Mutating a nanobody against a calcineurin-like phosphoesterase domain

The surface this nanobody covers is made of two helical stretches and their neighboring loops, where aromatic and aliphatic side chains lie among polar and charged ones. It belongs to a calcineurin-like phosphoesterase domain-containing protein from Bacteroidota. All structures and changes in binding described here are computed, and none has been checked by experiment.

Target sequence: MIAGKTKFLCLNTNALESDYSNPVPDFSFIEQERQKDITRFEQTVVVMHARPTSDQFNNNVASVFQYSIKQFPNLLYCTNGHDHIYQKEDIFKDGIIYYGTPNIGKRQFLIFTITKDHYTHELVSY

Starting nanobody: DVQLVESGGGLVQPGGSLRLSCAASESYFYNTLMAWYRQGPGEQRELVAVIFLLGGPWYADSVKGRFTISRDNAKNMVYLLMSNLRPEDTAVYYCNRLNSRPWGQGTQVTVSS

Both chains are numbered sequentially, without an antibody numbering scheme. The binder meets the target through position 33 in CDR1, 52 to 58 in CDR2, and 98 to 101 in CDR3. Each round mutates the current lead, initially this starting design, and is compared with it.

Round 1 makes L54→A and P57→A. Binder L54 rests against target E31 and Q35 and hydrogen-bonds to E31 through its backbone, while P57 has a backbone bond to target Y67. Predicted affinity is essentially unchanged, and the lead stays. A54 only grazes the target and A57 keeps its bond. Nearby backbone bonds disappear, but new contacts from binder F52 and L53 may compensate.

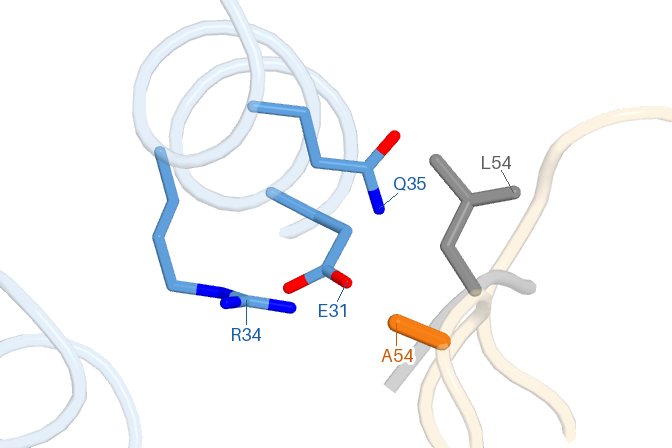
L54→A beside target E31, R34 and Q35, with the old side chain gray, the new one orange and target residues blue. Dashes in these pictures mark polar contacts in a single prediction; a bond that most other predictions lack is treated as absent in the text.

Round 2 tries F52→L and L53→P. F52 lies against target E31 and Y67, and L53 bonds to E31 through its backbone. The calculation strongly disfavors the pair and yields no reliable complex. Leucine removes an aromatic ring and proline a backbone NH, and either loss could unsettle CDR2.

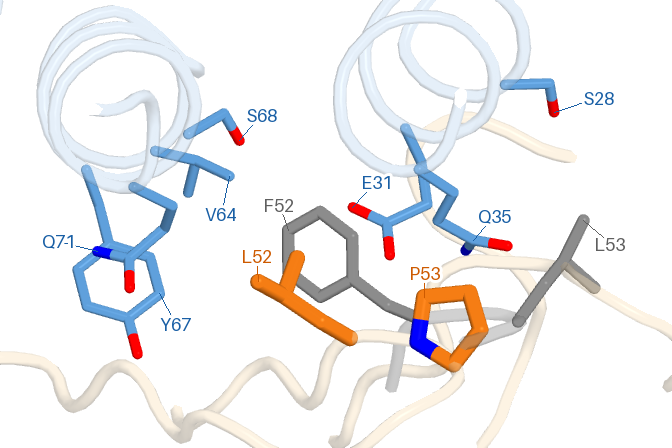
F52→L and L53→P near target residues including E31 and Y67.

Round 3 combines L53→R, W58→I and R101→V. L53 has its backbone bond to target E31, W58 covers S63, V64 and Y67, and R101 touches and hydrogen-bonds to Y20. Predicted affinity falls steeply, and the binder cannot be placed with certainty. Losing tryptophan's broad face is a plausible cause, though not the only one.

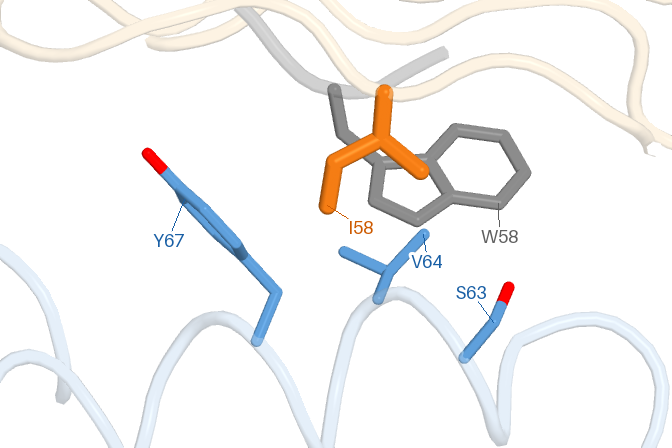
W58→I beside target S63, V64 and Y67.

Round 4 introduces L33→Y and L98→Y. Both leucines touch target F27, with L33 also reaching S28 and L98 reaching V61. This variant is heavily disfavored by the calculation, which finds no dependable arrangement. The two rings may crowd F27, or a hydroxyl may be buried without a partner.

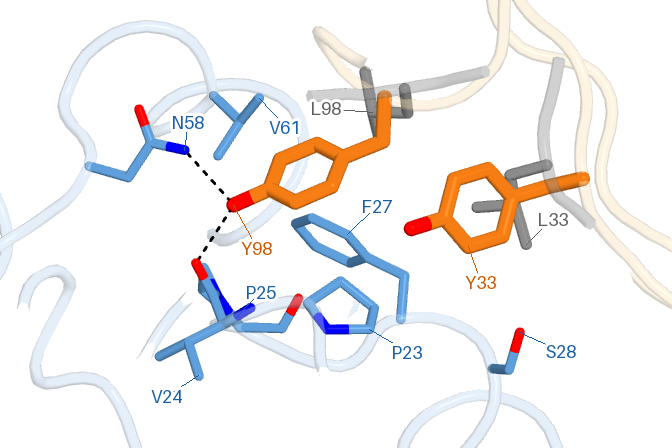
L33→Y and L98→Y near target residues including F27, S28 and V61.

Round 5 brings F52→Y, P57→I and N99→F. F52 contacts target E31 and Y67, the P57 backbone bonds to Y67, and N99 bonds to N58. Predicted affinity again drops sharply. All three add bulk, but without a trustworthy model the cause remains open.

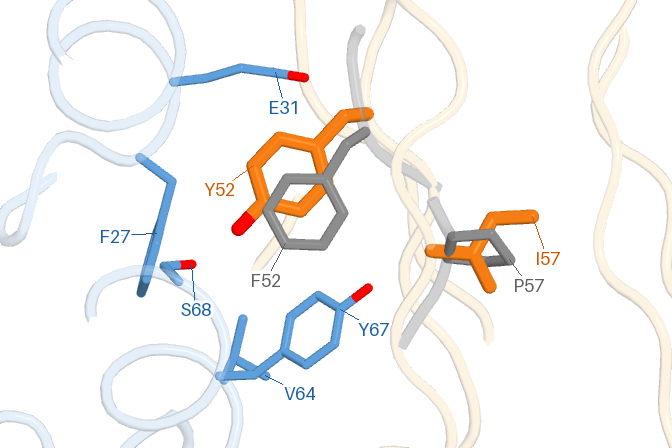
F52→Y and P57→I, laid onto the earlier design's pose, near target F27, E31, V64, Y67 and S68.

Round 6 tests L33→E, P57→M and R101→L, whose original residues meet target F27 and S28, Y67, and Y20, respectively. The calculation disfavors the set. E33 gains hydrogen bonds to S28 but sits near the like charge of target E31, while M57 and L101 hardly reach their partners. Repulsion and lost bonds probably outweigh the gain.

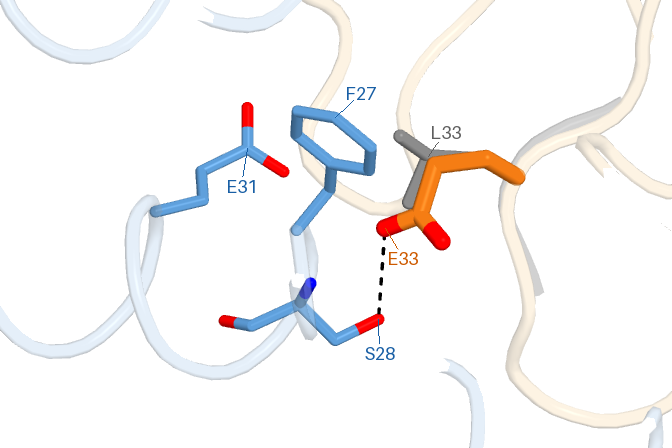
L33→E beside target F27, S28 and E31.

Round 7 pairs L33→I with P57→A. L33 lies against target F27 and S28, and P57 has its backbone bond to Y67. Predicted affinity rises, and both mutations enter the current lead. I33 keeps F27, A57 only brushes Y67, and several other contacts vanish, so the contacts do not explain the gain. P57→A also appeared in the neutral first round, which hints at isoleucine without isolating it.

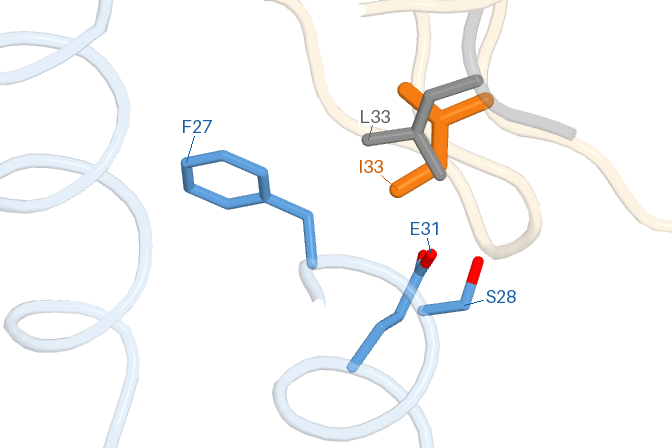
L33→I beside target F27, S28 and E31.

Round 8 makes L54→Y, W58→L and S100→V. L54 meets target E31 and Q35, W58 spans S63, V64 and Y67, and S100 skims Y20. Predicted affinity plunges, with no credible binding geometry. As in round 3, an aliphatic residue at 58 may be unable to cover what tryptophan does, although the other mutations could contribute.

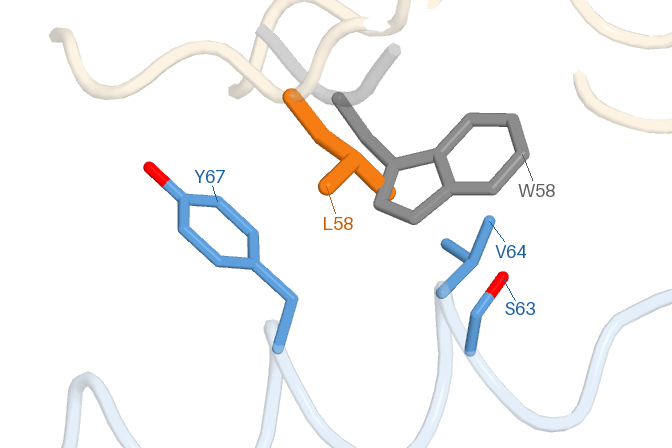
W58→L beside target S63, V64 and Y67.

Round 9 combines I33→E, L53→V and L98→M. I33 and L98 both touch target F27, and the L53 backbone bonds to E31. The variant is disfavored by the calculation. E33 bonds to S28 and M98 extends to V61 and V64, but V53 loses the E31 bond. That loss, or the cost of a charge beside F27, may outweigh the added contacts.

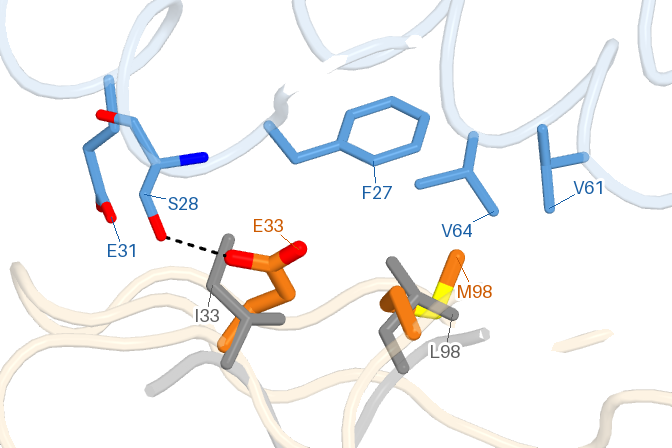
L98→M and I33→E near target F27, S28, E31, V61 and V64.

Round 10 tries L54→S and A57→L. L54 lies along target E31 and Q35, with a backbone bond to E31, and A57 is in faint contact with Y67. Predicted affinity falls. Yet S54 adds hydrogen bonds to E31 and R34, and L57 restores the backbone bond to Y67. Such bonds must compete with water and may not repay the lost contact with Q35.

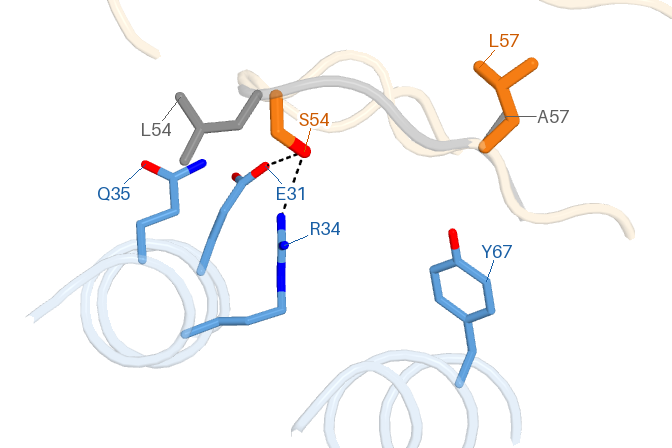
L54→S and A57→L near target E31, R34, Q35 and Y67.

Round 11 introduces I33→T and W58→R, replacing residues that rest on target F27 and on S63, V64 and Y67, respectively. The calculation strongly disfavors them and cannot settle on a complex. Both put polar groups where hydrophobic side chains were, which probably suits these patches poorly.

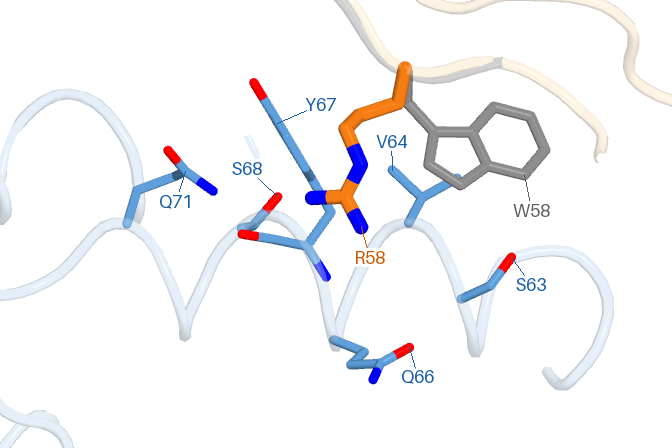
W58→R, laid onto the earlier design's pose, near target residues including S63, V64 and Y67.

Round 12 brings L53→T, G56→N and L98→F. L53 has a backbone bond to target E31, G56 grazes Y67, and L98 touches F27. The calculation favors the trio, and all three join the current lead. T53 keeps the backbone bond and adds a side-chain bond to E31, N56 bonds to Y67, and F98 spreads across F27, V61 and V64. Any of these could help. Phenylalanine offers a ring without the hydroxyl of the tyrosine in round 4, which may suit this nonpolar patch.

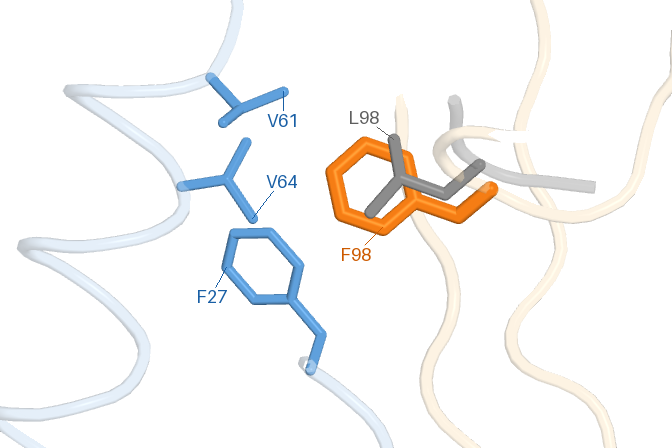
L98→F beside target F27, V61 and V64.

Round 13 tests R97→Y and R101→K. R97 has no stable contact with the target, and R101 now only brushes target Y20. Predicted affinity declines. K101 lies closer against Y20 and Y97 makes no lasting contact, so the interface offers no clear explanation.

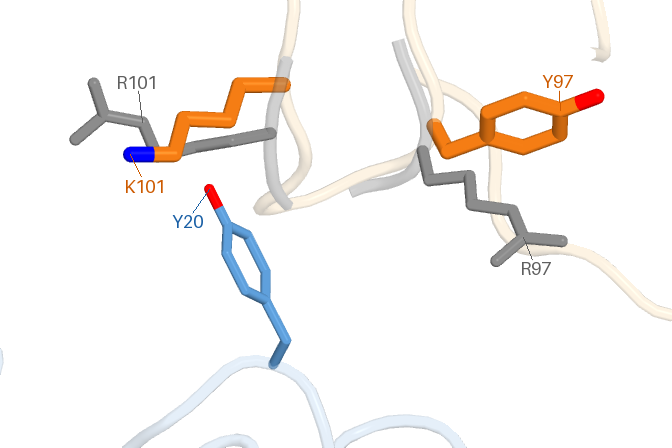
R97→Y and R101→K, shown with target Y20.

Round 14 pairs L54→M with N99→Q. L54 now touches target Q35, and N99 sits loosely near P23, V24, P25, N58 and V61. Predicted affinity rises, and the current lead takes both. M54 keeps Q35 and regains the backbone bond to E31. Q99 contacts P23 and F27 and bonds to the P25 backbone, while binder W58 gains a bond to target S63. Glutamine's extra methylene may supply the needed reach, though methionine could equally deserve credit.

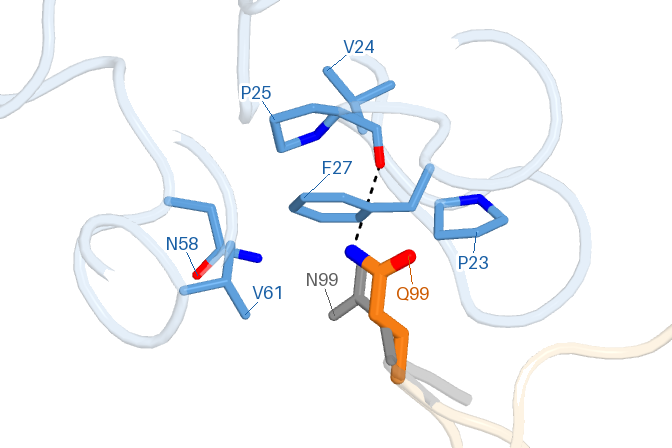
N99→Q among target P23, V24, P25, F27, N58 and V61.

Round 15 makes I33→N and M54→F. I33 rests on target F27, and M54 touches Q35 and bonds to E31 through its backbone. The pair is disfavored by the calculation. N33 trades F27 for a bond to S28, F54 lies against E31 and Q35 without the backbone bond, and binder T53 loses E31 altogether. New bonds from binder N56 and R101 apparently do not compensate.

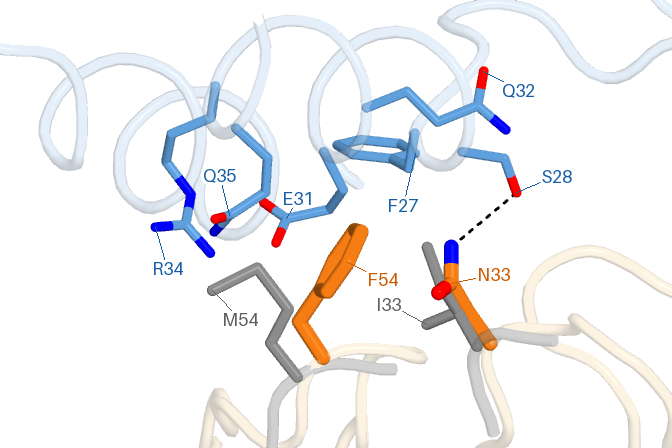
I33→N and M54→F near target residues including F27, S28, E31 and Q35.

Round 16 combines I33→G and S100→L. I33 contacts target F27, while S100 lies at the edge of Y20. Predicted affinity falls sharply. G33 has no consistent contact, L100 still only skims Y20, and T53 again loses E31. Isoleucine may therefore both cover F27 and support CDR2.

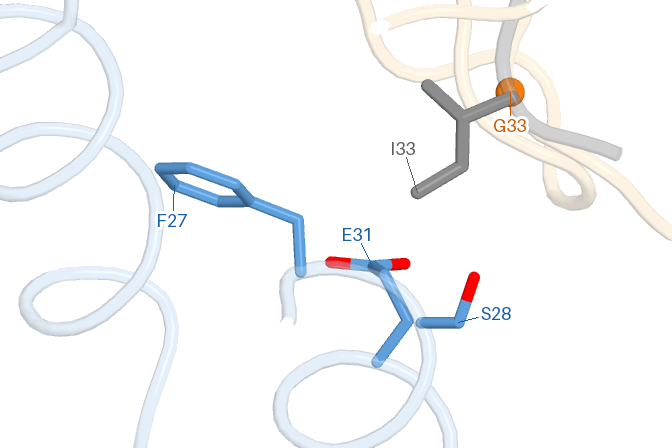
I33→G beside target F27, S28 and E31.

The best design overall is the lead from round 14, carrying L33→I, L53→T, L54→M, G56→N, P57→A, L98→F and N99→Q. Its predicted affinity is far above that of the start, and its interface is modelled with confidence.

Final nanobody: DVQLVESGGGLVQPGGSLRLSCAASESYFYNTIMAWYRQGPGEQRELVAVIFTMGNAWYADSVKGRFTISRDNAKNMVYLLMSNLRPEDTAVYYCNRFQSRPWGQGTQVTVSS

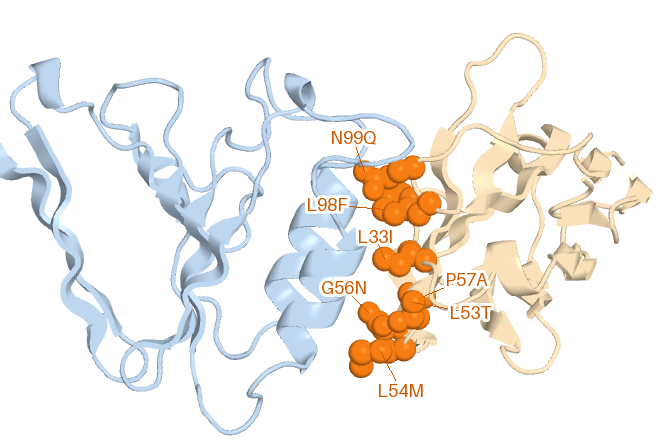
The final complex, with the target pale blue, the binder pale orange and side chains that differ from the start as orange spheres.

Because mutations always came in groups, the preferences at single positions are inferences. The predictions favor hydrophobic cover for target F27, V61 and V64, supplied by isoleucine at binder position 33 and phenylalanine at 98. They also favor keeping F52 against target E31 and Y67, and W58 across S63, V64 and Y67. Every variant replacing either aromatic residue is strongly disfavored.

Around this core, the predictions favor neutral hydrogen-bonding groups: binder T53 and the backbone of flexible M54 toward target E31, N56 and the backbone of small A57 toward Y67, and Q99 toward the P25 backbone. Binder R101 remains beside target Y20. They argue against polar, acidic or glycine residues at 33, proline or arginine at 53, aromatic rings at 54 and tyrosine at 98. Added hydrogen bonds alone are a poor guide, since several variants gain them while predicted affinity falls.